Mutating a minibinder against a hydrogenase maturation protease

The target is a bacterial hydrogenase maturation protease, an enzyme that trims a hydrogenase subunit during assembly.

Target sequence: MIPNQEKNTQPSVLVIGYGNTLRSDDGVGQQVATLVEEWKLPYIRSYAVHQLTPELAAELATVQRAIFIDAYPESTTVQVYPLTDEVPETTNCLGHTSNPRSLLTLAKQVYGVAPAAWWVLIPAVNFDFGEQFSPTTQAAIAVALEKIKQLVSEF

The binder has 74 residues, with an opening loop and two helices. Its starting sequence: RRIRFYPLSFEERLKQVIIVLIKVREKIRRLIDDDDDDDNEEKVRKLKRILIIFLILFFKDFIEYLEEEEREER

Structure prediction before any mutation:
């Protein structure tokens, strides 16, 4: 038996689910982030926020991996994209004002480091005022959780 | 007690945004002072644009937060 005295209480993974919980499917990123936090994994910190805002850059500079979770109206399936510095953001997404790539740029420029990151995009069809998910979005939550589990368990 | 999945109160978020603004200003100063050519002007412009976009998102989040509180009171 070899006791391991490492300070392994700091998270190595930051999950950020974002969106407006009062606009039906647009709240799904926050719901998934809440479910990830309930996994109670000490190496994962999971935040549910309304928007990607600049103060998150400090948190991003402290972790090795980041996973951004958002509603995505232009697909019917959960999409996972690596956020390398070579992925163009020129695809037109009129409903997407937040861009995690720009937040990672801010972290790199201000704090000198940014994590490896992924964008988990959950199909969304209804953005009316309300707190219920459409059947499409509801069904995609379990798929998103499986993909996030693969991303954080990869070694 | 409270749900801990929302990391900071709005007041705490504002304090952190101010810190980011200060650090961006310091980065811009270094880019200007260390400018051997025009490439640093492009970096400064990009950084300013990113900052402006995120400041807009921050204040939009504040307005939506106020609207959500009005609905909860109703």

The site on the target takes in a strand bearing Tyr47 and Val49, a loop from Gln51 to Thr53, the helical residues Pro54 and Glu55, and a helical stretch from Ser102 to Tyr111. All structures and binding outcomes here are computer predictions, and none has been measured. Each trial mutates the parent sequence, meaning the best binder so far, and is judged against it.

Trial 1. Do leucine 47 to histidine and leucine 57 to threonine, together in the second helix, raise, lower or preserve binding?

Prediction: They lower it sharply. In the parent sequence, Leu47 rests against target Gln109, and Leu57 against target Gln51 and Ser98. The variant cannot be placed reliably. Both replacements are more polar and less suited to a helix, so either could be responsible.

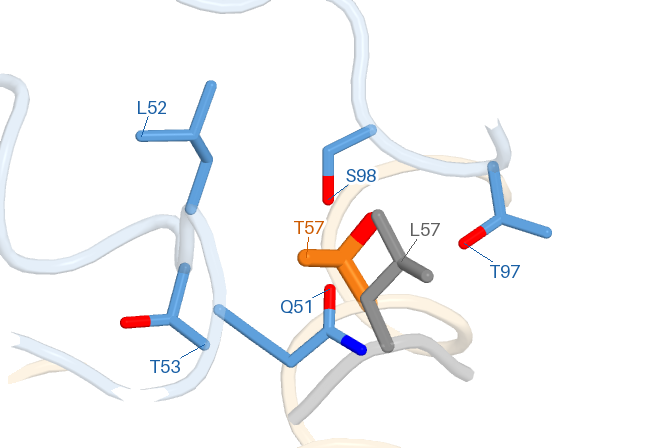
Leucine 57 to threonine, overlaid on the parent pose near target Gln51 and Ser98, with the old side chain gray, the new one orange and target residues blue. Here and below, any dashes link polar atoms that lie close in one sampled model; some don't hold up in repeat predictions, and the text doesn't count them.

Trial 2. What is the effect of lysine 46 to glutamine, in the second helix?

Prediction: Neutral, with binding essentially unaltered. Lys46 only grazes target Thr105, and glutamine makes no lasting contact, so there seems little to lose.

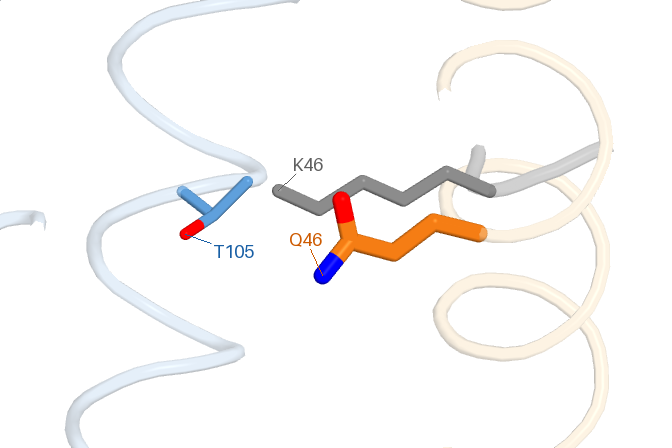
Lysine 46 to glutamine, beside target Thr105.

Trial 3. Does arginine 71 to isoleucine help or harm binding?

Prediction: Neither, really. This position lies near the end of the second helix, where neither side chain holds a contact with the target.

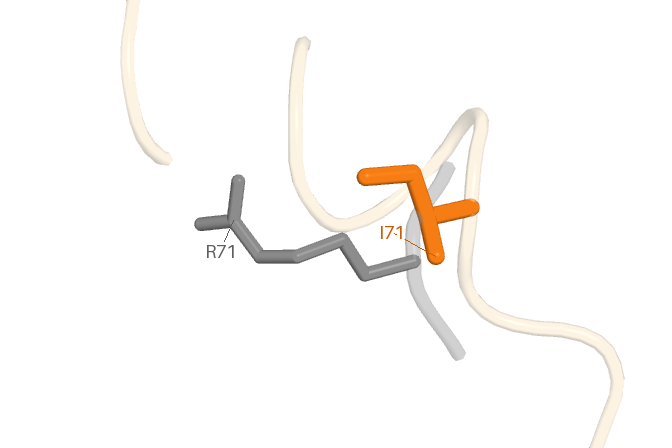
Arginine 71 to isoleucine, with the old binder overlaid on the new pose and no target residue near enough to draw.

Trial 4. In which direction does arginine 13 to glycine push binding?

Prediction: Downward. From the first helix, Arg13 hydrogen-bonds to target Thr53 and forms a salt bridge with target Glu55. Glycine can do neither and tends to loosen helices, which may be why no dependable pose emerges.

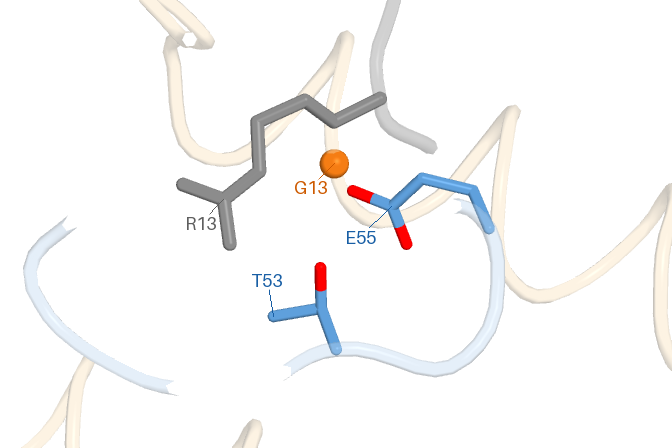
Arginine 13 to glycine, beside target Thr53 and Glu55.

Trial 5. Does phenylalanine 58 to alanine, in the second helix, raise, lower or preserve binding?

Prediction: It preserves it. The contact with target Pro54 disappears, and the binder's opening loop loses its packing on the target strand, as does Arg13 on target Glu55. However, binder Val20 now meets target Glu55 and binder Phe54 reaches target Leu106, which may compensate. The parent sequence stays.

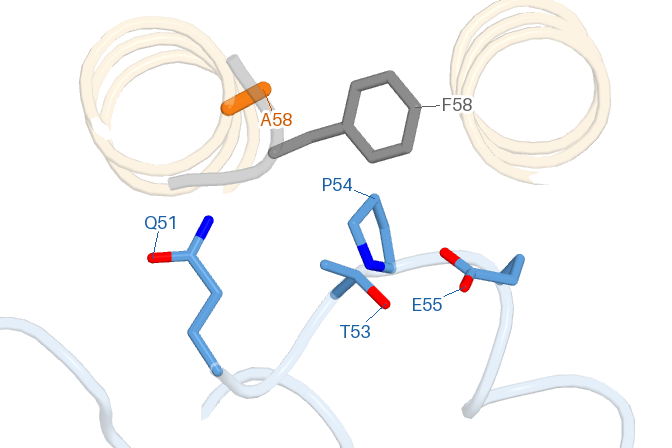
Phenylalanine 58 to alanine, near target Thr53 and Pro54.

Trial 6. What is the combined effect of phenylalanine 5 to asparagine and lysine 23 to arginine?

Prediction: Favourable, with binding improved. In the opening loop, Phe5 lies against target Thr34 and Glu37, whereas asparagine just brushes target Ala48. In the first helix, arginine keeps lysine's contacts with target Val110 and Tyr111. These contacts do not explain the gain, and neither mutation can be credited alone. Both enter the parent sequence.

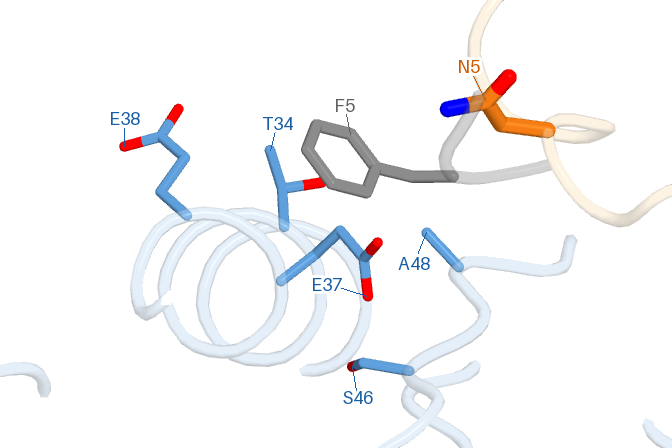
Phenylalanine 5 to asparagine, near target Thr34, Glu37 and Ala48.

Trial 7. Does glutamine 16 to leucine, in the first helix, help or harm binding?

Prediction: It harms it. Leucine presses on target Glu55, which glutamine only skims, but binder Arg13 loses its hydrogen bond to target Thr53 and binder Ile50 leaves target Leu106. A hydrocarbon side chain is probably a poor neighbour for this charged patch.

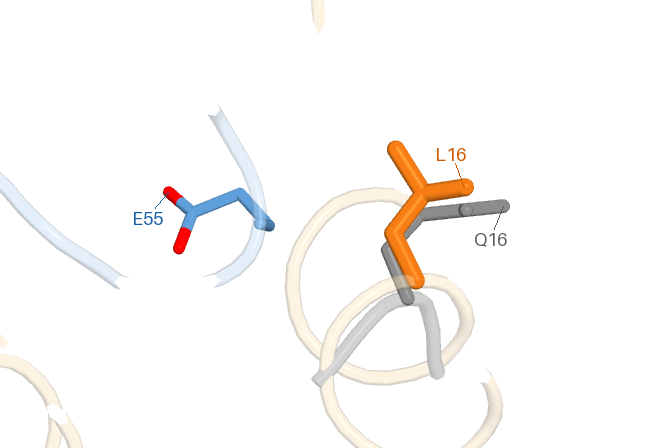
Glutamine 16 to leucine, beside target Glu55.

Trial 8. Which way does tyrosine 6 to histidine, in the opening loop, move binding?

Prediction: Downward. Tyr6 sits against target Tyr47 and Val49 and hydrogen-bonds to target Glu55. Histidine keeps only the Val49 contact, apparently being too short to span the strand and the acid.

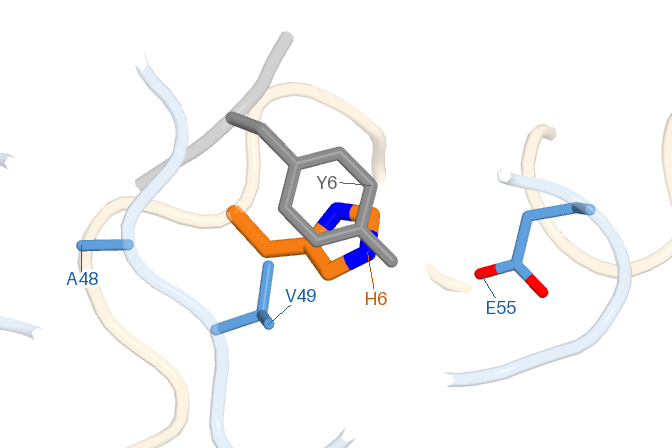
Tyrosine 6 to histidine, with the old binder overlaid on the new pose, near target Val49 and Glu55.

Trial 9. Do arginine 23 to serine and leucine 57 to isoleucine together raise, lower or preserve binding?

Prediction: They lower it. Arg23 leans on target Val110 and Tyr111, while Leu57 touches target Gln51 and Gly95 and hydrogen-bonds to Gln51 through the backbone. The variant's placement is uncertain. Serine's short reach or isoleucine's different shape could each contribute.

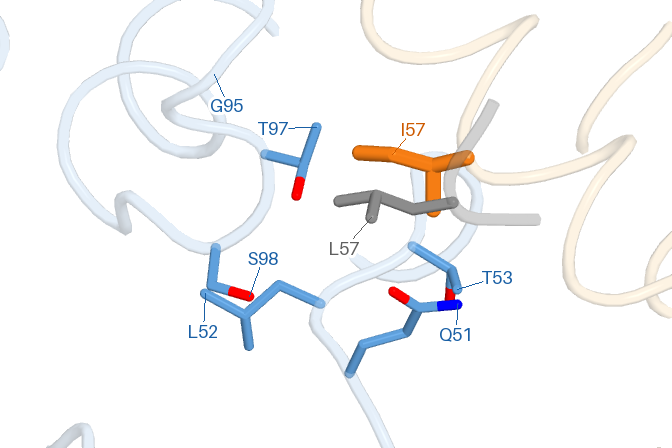
Leucine 57 to isoleucine, near target Gln51 and Gly95.

Trial 10. What is the effect of isoleucine 56 to leucine, in the second helix?

Prediction: Neutral, with binding much the same. Neither isomer touches the target consistently. A hydrogen bond appears between binder Asn5 and the backbone of target Ser46, without evident benefit.

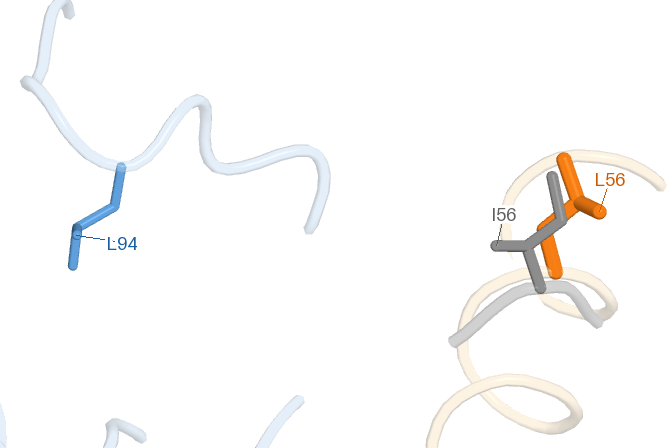
Isoleucine 56 to leucine, near target Leu94.

Trial 11. Does valine 17 to alanine, in the first helix, help or harm binding?

Prediction: It harms it. Valine covers target Pro54 and Glu55, but alanine reaches only Pro54, and the binder shifts. Its Val24 and Phe54 gain contact with target Leu106, while its Phe54, Leu57 and Phe58 slip off target Leu52, Gln51 and Pro54, respectively. Valine's bulk seems to keep both helices seated.

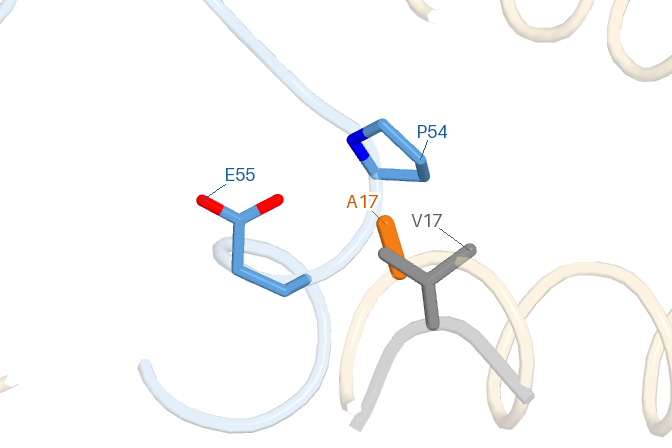
Valine 17 to alanine, beside target Pro54 and Glu55.

Trial 12. In which direction do arginine 2 to leucine and leucine 47 to phenylalanine together push binding?

Prediction: Downward. Loop position 2 trades a faint contact with target Thr34 for one with target Gln30, and phenylalanine lies against target Gln109 just as leucine does. Such similar contacts reveal neither the cause nor which mutation matters.

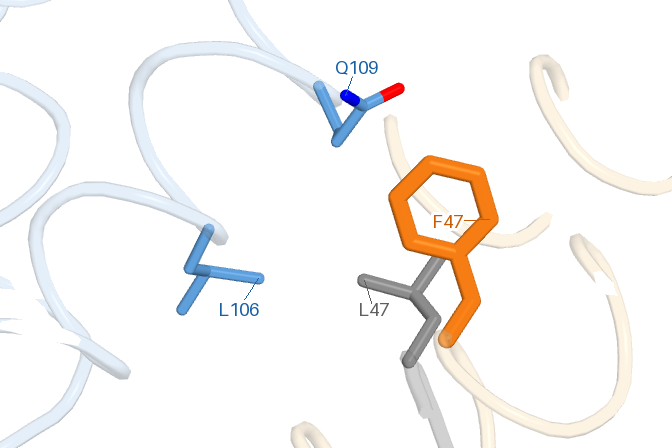
Leucine 47 to phenylalanine, near target Leu106 and Gln109.

Trial 13. Does arginine 49 to isoleucine, in the second helix, raise, lower or preserve binding?

Prediction: It lowers it. Arginine lightly touches target Glu89 and Thr91, and isoleucine holds neither. The hydrogen bond from binder Arg13 to target Thr53 also goes. Positive charge near Glu89 may be useful here, though so light a contact is thin evidence.

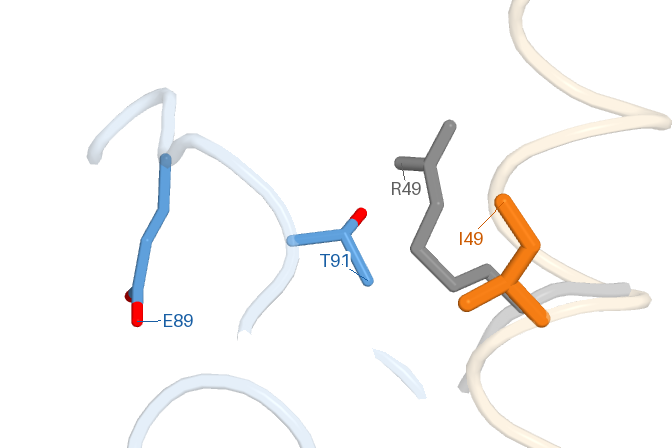
Arginine 49 to isoleucine, near target Glu89 and Thr91.

Trial 14. What is the effect of leucine 57 to isoleucine on its own?

Prediction: Unfavourable, as binding suffers. Isoleucine still touches target Gln51, but the backbone hydrogen bond and the contact with target Gly95 vanish, and binder Asp61 parts from Gln51. Isoleucine, like the threonine in trial 1, branches right beside the backbone, which may hinder a close approach to this target loop.

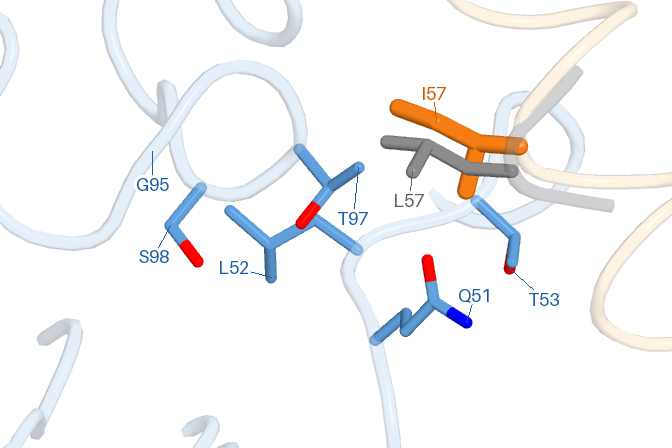
Leucine 57 to isoleucine, beside target Gln51 and Gly95.

Trial 15. Does valine 24 to alanine, in the first helix, help or harm binding?

Prediction: It helps. Valine grazes target Leu106 and Val110, and alanine only Val110. Yet binder Arg23 gains a hydrogen bond to the Val110 backbone, and binder Leu51 settles against Leu106. A small, helix-friendly residue plausibly lets its neighbours fit better. Ala24 joins the parent sequence.

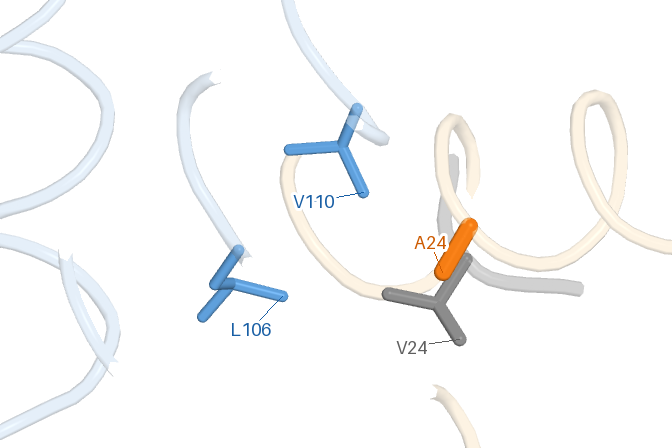
Valine 24 to alanine, near target Leu106 and Val110.

Trial 16. Which way does lysine 46 to glutamine move binding in this updated parent sequence?

Prediction: Nowhere; it stays about level. Lys46 now forms a salt bridge with target Glu89, whereas glutamine merely brushes target Val87. That bridge seems to contribute little, as is common for exposed charge pairs.

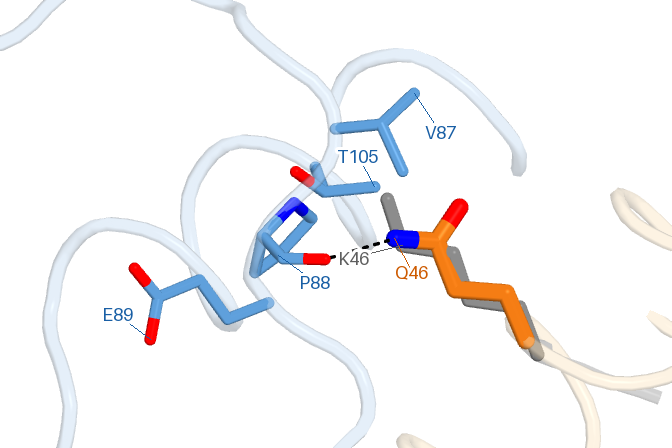
Lysine 46 to glutamine, near target Val87 and Glu89.

Trial 17. Do valine 20 to alanine and phenylalanine 54 to valine together raise, lower or preserve binding?

Prediction: They lower it greatly. From the first helix, Val20 meets target Leu106 and Tyr111. From the second, Phe54 nestles among target Leu52, Thr53, Pro54, Ser102 and Leu103. With both shortened, no reliable pose is found. Lost hydrophobic packing is the likely cause, though each mutation's share is unknown.

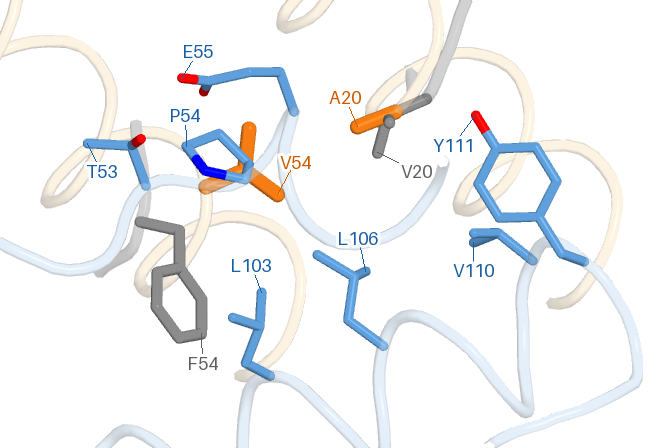
Valine 20 to alanine and phenylalanine 54 to valine, overlaid on the parent pose near target Pro54, Leu103, Leu106 and Tyr111.

Trial 18. What is the effect of leucine 57 to alanine?

Prediction: Favourable, with stronger binding. Alanine keeps both the packing and the backbone hydrogen bond with target Gln51, so the contacts alone do not explain the gain. Set beside threonine and isoleucine, it suggests that this spot needs an unhindered backbone more than bulk. Ala57 enters the parent sequence.

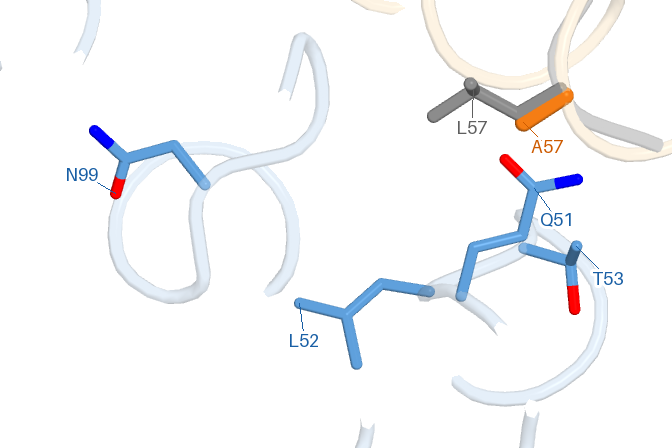
Leucine 57 to alanine, near target Gln51 and Asn99.

Trial 19. Does alanine 24 to serine help or harm binding?

Prediction: It harms it. Serine skims target Leu106 as well as Val110, but binder Leu47 loses hold of target Gln109. Smallness is apparently not enough: a hydroxyl suits these nonpolar neighbours poorly, and serine, like valine, favours a helix less than alanine does.

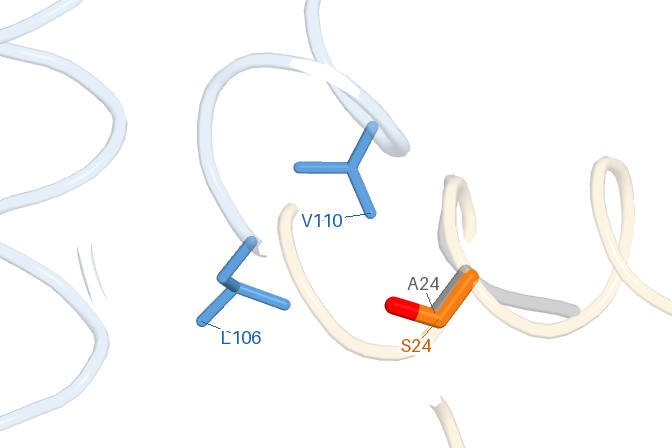
Alanine 24 to serine, near target Leu106 and Val110.

The best design overall comes from trial 18 and carries Asn5, Arg23, Ala24 and Ala57. It is predicted to bind far better than the starting binder, with a confidently modelled interface.

Final sequence: RRIRNYPLSFEERLKQVIIVLIRAREKIRRLIDDDDDDDNEEKVRKLKRILIIFLIAFFKDFIEYLEEEEREER

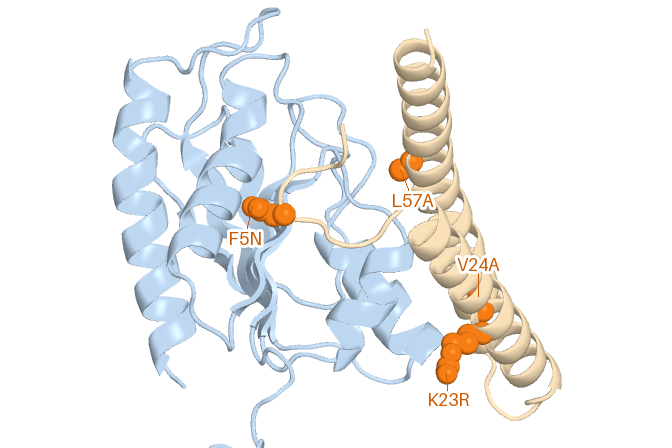
The final complex, with the target pale blue, the binder pale orange and the side chains that differ from the start as orange spheres.

What does this target want from a binder? The predictions favour a hydrophobic centre, with binder Phe54 and Val20, tested only as a pair, covering the surface from target Pro54 to Leu106 and Tyr111, and binder Val17 against target Pro54. Around target Glu55, they favour arginine at binder position 13, tyrosine at 6, and glutamine over leucine at 16. Alanine is preferred at binder position 24, beside target Val110, and at 57, beside target Gln51. Arg49 is worth keeping. Asn5 and Arg23 are supported only jointly, and Leu47 was never changed alone.

Binder positions 46, 56, 58 and 71 tolerate the replacements tried. The predictions argue against shrinking the central hydrophobic side chains, removing the polar groups around target Glu55, placing a hydroxyl at binder position 24, or branching next to the backbone at 57.